# Mutating an antibody Fv against 2-iminobutanoate/2-iminopropanoate deaminase

The starting design was a 228-residue antibody Fv, modeled with both its heavy and light chains resting on 2-iminobutanoate/2-iminopropanoate deaminase from Thermodesulfobacteriota. However plausible they look, the structures and binding effects described here were computed, not measured.

Target sequence: MAIATIHTDKAPAAVGPYSQAVQSGNMIFVSGQLGLIPEKGALAPGFKEQTRQALQNMQAILEAGNSSLSQVLSVDVFVTDMSRFADLNAIYEEFFSDHAPARAAIEVKGLPLGGLVEFKCIALVD

Starting design: VH: QVQLQESGAGLVKPSETLSLTCGVAGGSISGHTLSWIRQPPGKGLEWIGEIASLRHTDYNPSLKSRVTISVDTSKSQFSLKLSSVTAADTAVYYCARDKAGLDLAGTPVYWGQGTLVTVSS VL: DIQMTQSPSILSASVGDRVTITCRASQSVDGSVAWYQQKPGKAPTLVIYDNYNLYSGVPSRFSGTESGTEFTLTISSLQPDDFATYYCQQISSDTSTFGQGTKLEIK

In silico complex, binder last:
């Protein structure tokens, strides 16, 4: 079974031993996305903007793999401060207004680059 | 302990170029947002612009046509050039750096002492 | 371009007073708001970051709030060391703007 790698300049480049996403069969696996601004190479300023940027990065990778937010099955949410979760949900709902995938949310001690939030997802591809 | 220090000429003639350098000691400049802010005497703070990740610049739209921010990693320095100056550019000039993590990305945390630059004929 | 309108310009108060300084953004801020304290002849020092988080080492009598496009800095019981000029700053992905400042003076 072949494994295809997915790449787009509309999301942060992979800067280590991973791909932005991989696809096998009708499934795409998107790497965890931080709130990095693709053209700037820096984290968006503030928790709400990092949340929005991380979801935008994930969406761009899905689209590059011929998928969409409506095809997402599962989302893992990682935050460094669970007290900010209501703010996250308000933004998250803008991206998943018509379709809500399965979800886990976990508070972690830290994220790469000092990030505040990270999203990882699995989706279908037509 | 991160310390920033501005240096450059304190007097610049009208229509010439204001040029300042910020030395950064006790910390890195790579992976950070490095900014310039000014304050005309008796007035408020004005953001001039920034350089992020040693290459990506953003400038105050009102100054953008006259501003260049650059970095010299070998000297741990970054610089401001402001062309075609007038008396309105007389101000105390500050350099600043953010602190990575903890919601502080892009936020000026470490500031230099400031240096007065006077534009006078 | 986001303008930050800060009020009041001058605030007279006594030690022990509760004071509030306000910044209004001209449009939604797509980043964070910071607050700075500046004493004469000195560089600004950070007080509040990302709208309402207290910076390390800042006394707990300082707090920040956010409601829509309105951001506040509150000092719950004013101390002598708190008389200074205060600035808000919006920080977005591509621009930044300071408010005009509030001079907090002893009454």
């Amino acid at each position: 079974m072949a494994i295809a790698t997915i790449h787009t300049d509309k999301a942060p480049a992979a800067v280590g031993p991973y791909s932005q996403a991989v696809q096998s069969g009708n499934m795409i696996f998107v790497s965890g996305q931080l709130g990095l601004i693709p053209e700037k190479g820096a984290l968006a300023p503030g928790f709400k903007e990092q949340t929005r940027q991380a979801l935008q990065n994930m969406q761009a990778i899905l689209e590059a793999g011929n998928s969409s937010l409506s095809q997402v099955l599962s989302v893992d949410v990682f935050v460094t401060d669970m007290s900010r979760f209501a703010d996250l949900n308000a933004i998250y709902e803008e991206f998943f207004s018509d379709h809500a995938p399965a979800r886990a949310a976990i508070e972690v001690k830290g994220l790469p680059l000092g990030g505040l939030v990270e999203f990882k997802c699995i989706a279908l591809v037509d | 302990q991160v310390q920033l220090q501005e240096s450059g000429a304190g007097l610049v003639k009208p229509s010439e170029t204001l040029s300042l350098t910020c030395g950064v000691a006790g910390g890195s400049i790579s992976g950070h947002t490095l900014s310039w802010i000014r304050q005309p005497p008796g007035k408020g703070l004005e953001w001039i612009g920034e350089i992020a990740s040693l290459r990506h610049t953003d400038y105050n739209p009102s100054l953008k046509s006259r501003v260049t921010i650059s970095v010299d990693t070998s000297k741990s320095q970054f610089s401001l050039k402001l062309s075609s100056v007038t008396a309105a550019d007389t101000a105390v000039y500050y350099c600043a750096r953010d602190k990575a993590g903890l919601d502080l990305a892009g936020t000026p945390v470490y500031w230099g002492q400031g240096t007065l630059v006077t534009v006078s004929s | 371009d986001i303008q930050m309108t800060q009020s009041p310009s001058i605030l007279s108060a006594s030690v022990g007073d509760r004071v509030t300084i306000t910044c209004r953004a001209s449009q939604s801020v797509d980043g964070s708001v910071a607050w700075y304290q500046q004493k004469p002849g000195k560089a600004p020092t950070l007080v509040i970051y990302d709208n309402y988080n207290l910076y390390s080492g800042v006394p707990s009598r300082f707090s920040g709030t956010e409601s829509g496009t309105e951001f506040t800095l509150t000092i719950s019981s004013l101390q002598p060391d708190d008389f200074a000029t205060y600035y808000c700053q919006q920080i977005s992905s591509d621009t930044s703007t300071f408010g005009q400042g509030t001079k907090l003076e002893i009454k």

Residues were numbered sequentially along each chain, without an antibody numbering scheme. The heavy chain gathered around target K40, where heavy E50 and D58 formed salt bridges and heavy A52 and H56 supplied packing. Heavy S53 hydrogen-bonded to the backbone of target G41, while heavy D103 paired with target R84 and lay against target L116.

Light D50 and Y52 also engaged target R84. Light E66 formed a salt bridge with target K48, light I91 rested on target P45, and the backbone of light S93 bonded to target K40. Light D30 sat near another acid, target E49.

## The light chain between target P45 and D87

Trial 1 changed Y to D at light position 52, and modeling suggested that the binder lost affinity. In CDR-L2, the tyrosine had lain against target R84 and hydrogen-bonded to both it and target D87. The mutant could not be placed reliably, so its contacts were unknown. One possible cause was repulsion between the new carboxylate and target D87. The starting design remained the parent.

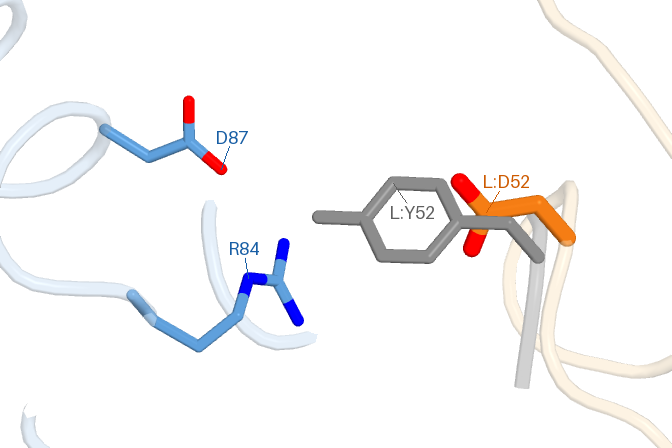
Y to D at light position 52, with the old side chain in gray, the new one in orange, and target R84 and D87 in blue. Each close-up shows one of several predicted models, with close polar atoms joined by dashes; the discussion ignores those that don't recur across predictions.

Trial 2 changed S to F at light position 32, and the direction of predicted binding was steeply downward. The small CDR-L1 serine had only grazed target P45 and G46, and no trustworthy pose emerged for the phenylalanine. A bulky ring may have had no room so near the target backbone. The mutation was dropped.

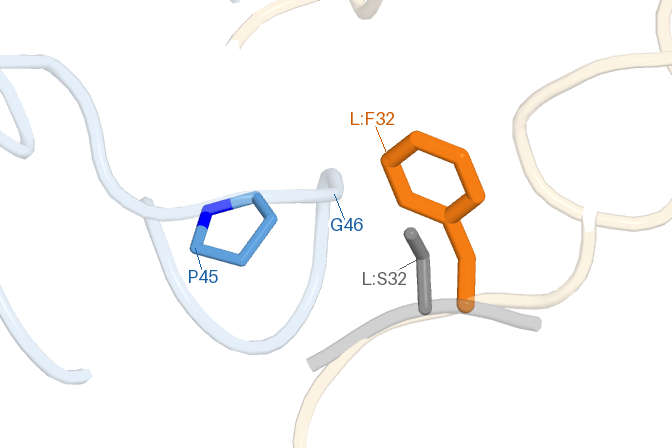
S to F at light position 32, shown with target P45 and G46.

In trial 3, the binder with N to D at light position 51 was predicted to outbind the parent by a wide margin. The CDR-L2 asparagine had held no steady contact, whereas the aspartate formed salt bridges with target K48 and R84. The two side chains are nearly the same size, so the gain probably came from placing a negative charge between two positive ones.

The surrounding contacts shifted too. Heavy R55 gained a hydrogen bond to the backbone of target K40, the backbone of light V29 bonded to target K48, and light D30 made a backbone-to-backbone bond with target E49. Heavy A52 eased away from target K40, and the salt bridges from heavy D103 to target R84 and from light E66 to target K48 were lost. This variant became the parent.

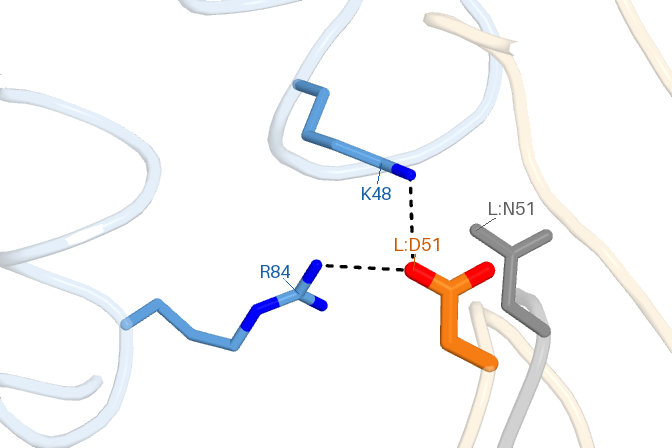
N to D at light position 51, shown with target K48 and R84.

## CDR-H3 beside target L113 and G114

Trial 4 changed G to E at heavy position 101, and what this did was boost predicted binding. The glycine had brushed target L113 and G114, and the glutamate brushed only G114, so the contacts did not explain the improvement. The mutation was carried forward into the parent.

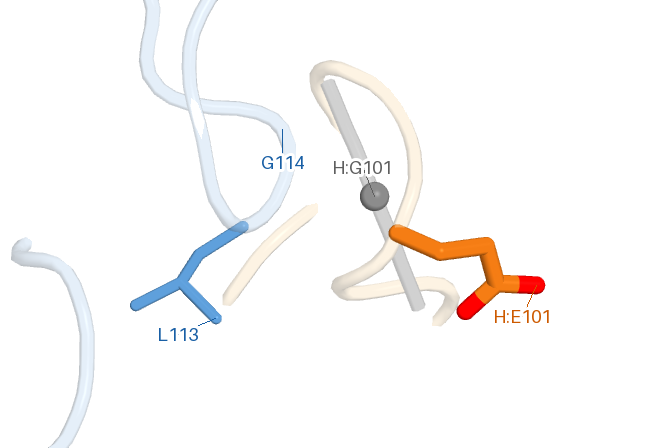
G to E at heavy position 101, shown with target L113 and G114.

For trial 5, A to R at heavy position 100, the computed binding outlook was strongly negative. The alanine had made faint contact with target L113, and the arginine made similarly faint contact with target L113 and G114. These contacts offered no clear cause, though a long, charged side chain may have been hard to accommodate beside this nonpolar stretch. The parent kept its alanine.

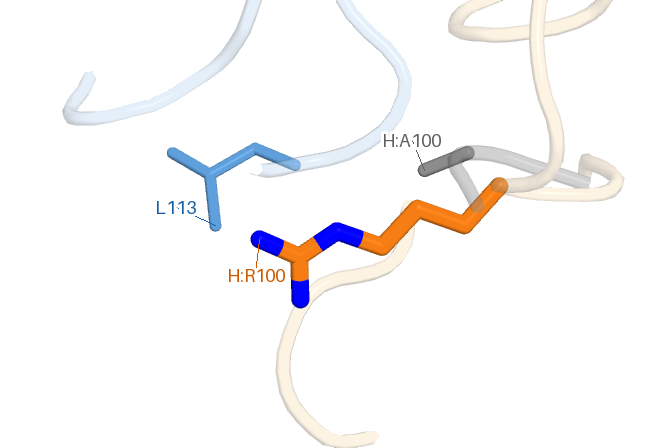
A to R at heavy position 100, shown with target L113.

## Around target R84 and K40

Once trial 6 introduced Y to T at light position 52, the modeled binder was neither appreciably tighter nor weaker. The tyrosine's hydrogen bond and packing with target R84 disappeared, and the threonine found no lasting partner. The ring therefore seemed dispensable in this parent, which was retained. That pointed to charge as the trouble in trial 1, although the parent had changed between the two trials.

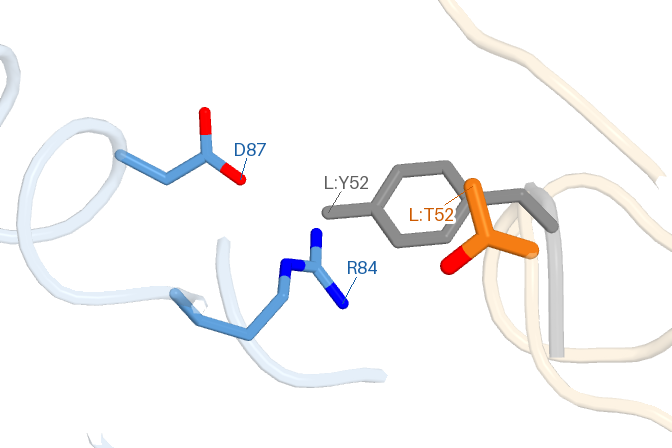
Y to T at light position 52, shown with target R84 and D87.

Trial 7 changed R to E at heavy position 55, and modeling suggested that the binder retained its affinity. In this parent, the CDR-H2 arginine only skimmed target P38, E39, K40 and G41, and the glutamate made no persistent contact. The position was probably too peripheral for a charge reversal to matter. The parent stayed as it was.

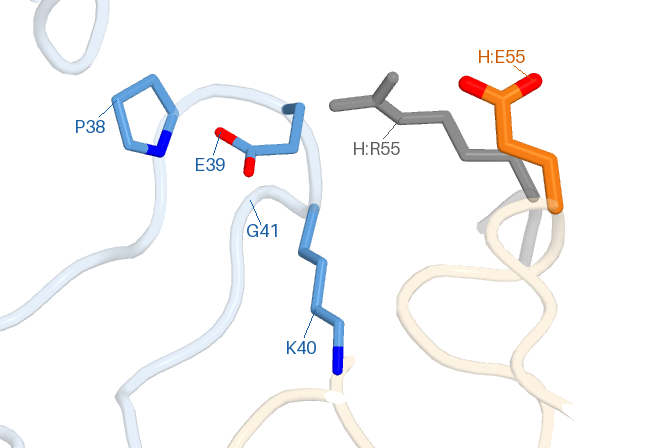
R to E at heavy position 55, shown with target P38, E39, K40 and G41.

Trial 8 changed S to K at light position 93, and predicted binding moved in neither direction. Both CDR-L3 residues bonded through their backbones to target K40 and E49. The lysine gave up the serine's side-chain hydrogen bond to target E49, but lay against target I37 and E49 and bonded to target Q53. The new contacts may only have repaid the lost bond and the cost of ordering a flexible side chain. The mutation was not kept.

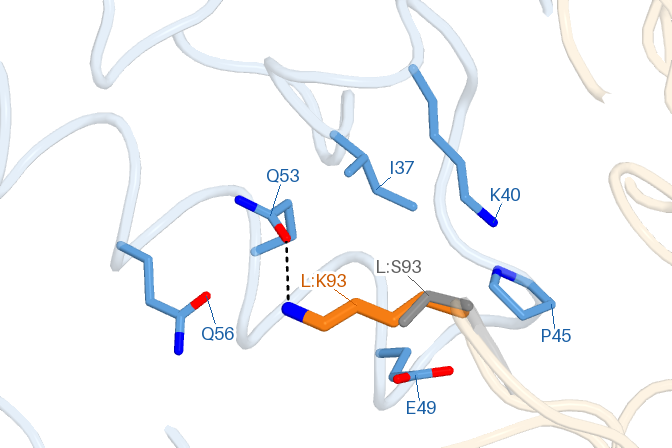
S to K at light position 93, with target residues including I37, K40, E49 and Q53.

In trial 9, the binder with D to Y at light position 50 was predicted to fall far short of the parent. The CDR-L2 aspartate had rested on target G46, hydrogen-bonded to the backbone of target F47, and held target R84 through both a salt bridge and a bond from its own backbone. The tyrosine lay against target G46 and L116 but made none of those polar contacts.

Light D51 also lost its salt bridge to target K48, which paired with light E66 instead. Heavy D103 gained packing against target G114, and light S32 bonded to the backbone of target P45. These additions apparently could not replace a compact carboxylate that served both a backbone group and an arginine. The aspartate stayed.

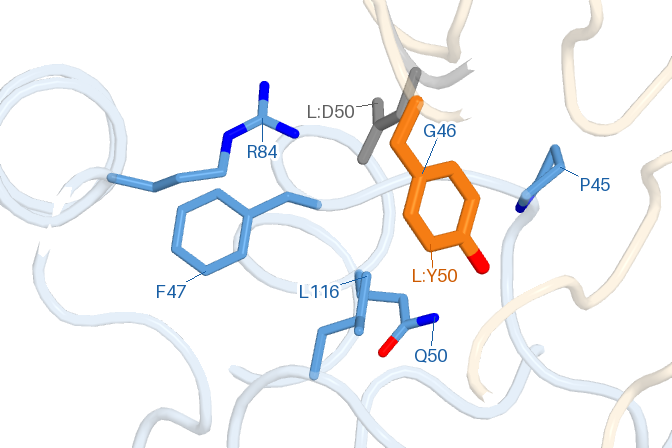
D to Y at light position 50, with target residues including G46, F47, R84 and L116.

## CDR-H3 near target L116 and L43

Trial 10 changed D to G at heavy position 103, and its effect was to strengthen computed binding. The aspartate, no longer paired with target R84 since trial 3, had been lying against target L116. The glycine only grazed target G114 and L116, while heavy A105 settled onto target L43. Removing an unpaired charge from beside a leucine may have helped, as may the extra freedom in the loop. This variant became the parent.

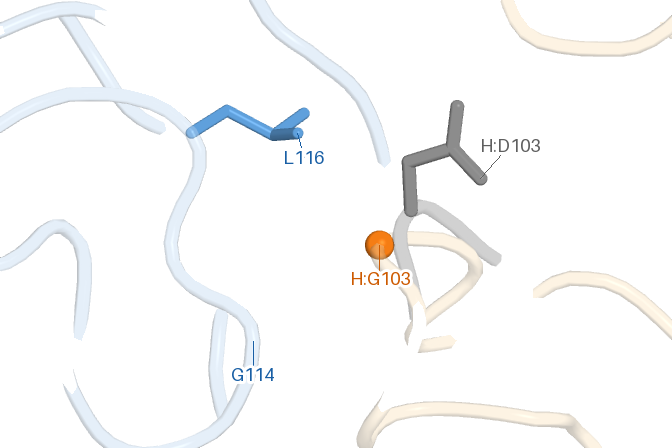
D to G at heavy position 103, shown with target G114 and L116.

## CDR-L1 and CDR-H2 along target K40 to R52

For trial 11, V to I at light position 29, the predicted outlook was neutral. The valine's backbone had bonded to target K48, which the isoleucine scarcely reached. Elsewhere, light Y52 gained a hydrogen bond to target D87, so the small changes may have canceled. The parent was unchanged.

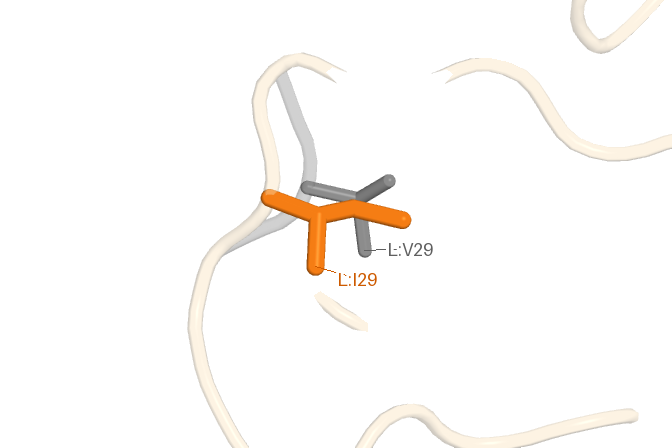
V to I at light position 29, with no target residue near enough to be drawn.

Once trial 12 introduced A to G at heavy position 52, the Fv became a much weaker binder in the model. The alanine had only brushed target K40 and A42, and the glycine held no stable contact, but the effects spread widely. Heavy S53 lost its bond to the backbone of target G41, heavy A105 left target L43, and light D51 lost its salt bridge to target K48.

In exchange, heavy L54 moved against target K40 and G41, and the backbone of heavy G103 bonded to target Q50. The alanine may have been maintaining the shape of CDR-H2, and with it the seating of the whole Fv. The mutation was discarded.

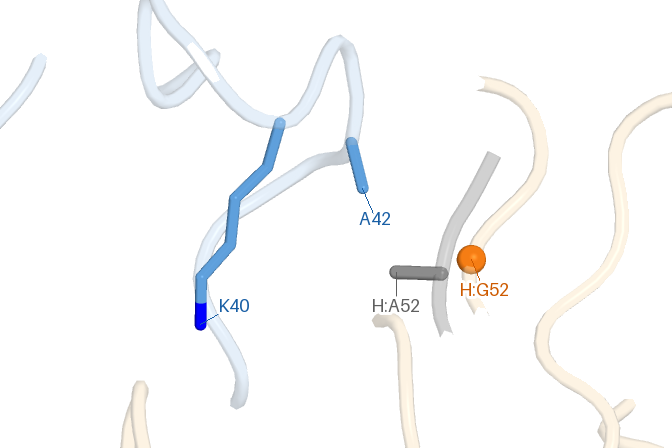
A to G at heavy position 52, shown with target K40 and A42.

Trial 13 changed D to R at light position 30, and modeling suggested that affinity was about the same. The aspartate had made a backbone-to-backbone bond with target E49 and a salt bridge with target R52. The arginine lost both and lay against target R52 despite their like charges, while light Y52 gained a bond to target D87. The salt bridge may have been worth little, or the new contacts may have offset its loss. The parent was retained.

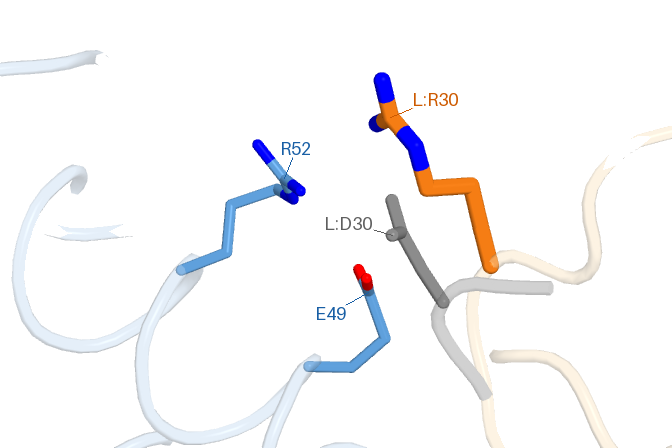
D to R at light position 30, shown with target E49 and R52.

Trial 14 changed S to P at light position 32, and predicted binding stayed level. The proline nestled against target P45 and G46, which the serine had only grazed. However, light D51 lost its salt bridge to target K48, and light S93 lost its side-chain bond to target E49. Read alongside trial 2, this suggested room for a compact ring but not a large aromatic one. The mutation was not carried forward.

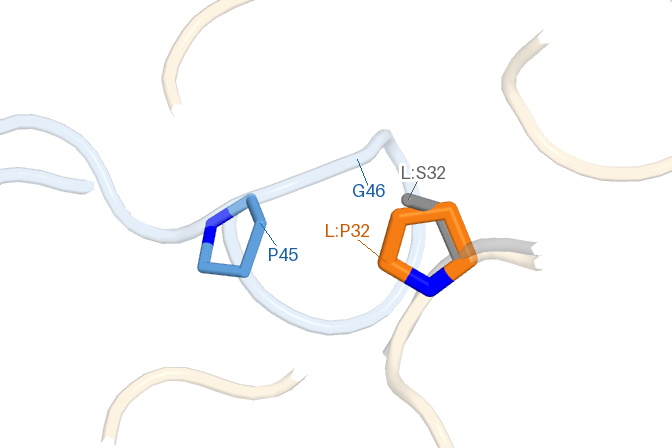
S to P at light position 32, shown with target P45 and G46.

## The whole interface

The best design came from trial 10 and was predicted to bind far better than the start, with a confidently modeled interface. It carried N to D at light position 51, G to E at heavy position 101 and D to G at heavy position 103.

Final design: VH: QVQLQESGAGLVKPSETLSLTCGVAGGSISGHTLSWIRQPPGKGLEWIGEIASLRHTDYNPSLKSRVTISVDTSKSQFSLKLSSVTAADTAVYYCARDKAELGLAGTPVYWGQGTLVTVSS VL: DIQMTQSPSILSASVGDRVTITCRASQSVDGSVAWYQQKPGKAPTLVIYDDYNLYSGVPSRFSGTESGTEFTLTISSLQPDDFATYYCQQISSDTSTFGQGTKLEIK

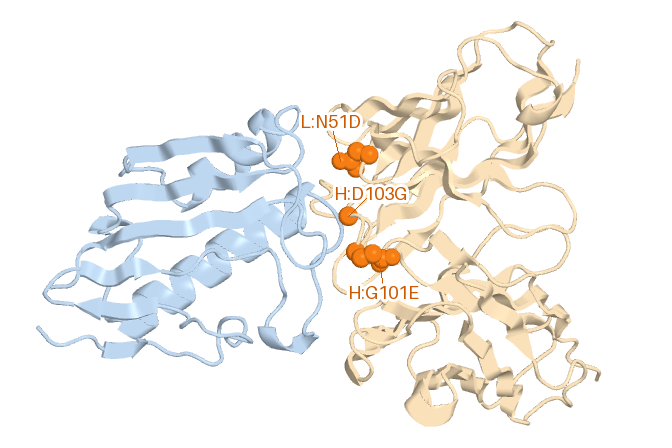
The whole final complex, with the target in pale blue, the binder in pale orange, and the side chains that differ from the start as orange spheres.

The predictions favored short acidic side chains facing the target's basic patch, with light D50 engaging target R84 and the F47 backbone, and light D51 bridging target K48 and R84. A second cluster held target K40 and G41 through the acids heavy E50 and D58, the ring of heavy H56 and the hydroxyl of heavy S53. Nonpolar light I91 and heavy A105 covered target P45 and L43, respectively. The case for that cluster and these nonpolar residues rested on modeled contacts alone, since none was mutated.

The predictions also favored alanine at heavy positions 52 and 100, glycine at heavy 103, a compact residue at light 32 and, for unclear reasons, glutamate at heavy 101. Heavy 55 and light 29, 30 and 93 tolerated the mutations tried without benefit, as light 52 tolerated threonine. The changes to avoid, by the same predictions, were large aromatics at light 32 or 50, aspartate at light 52 near target D87, arginine at heavy 100 and glycine at heavy 52.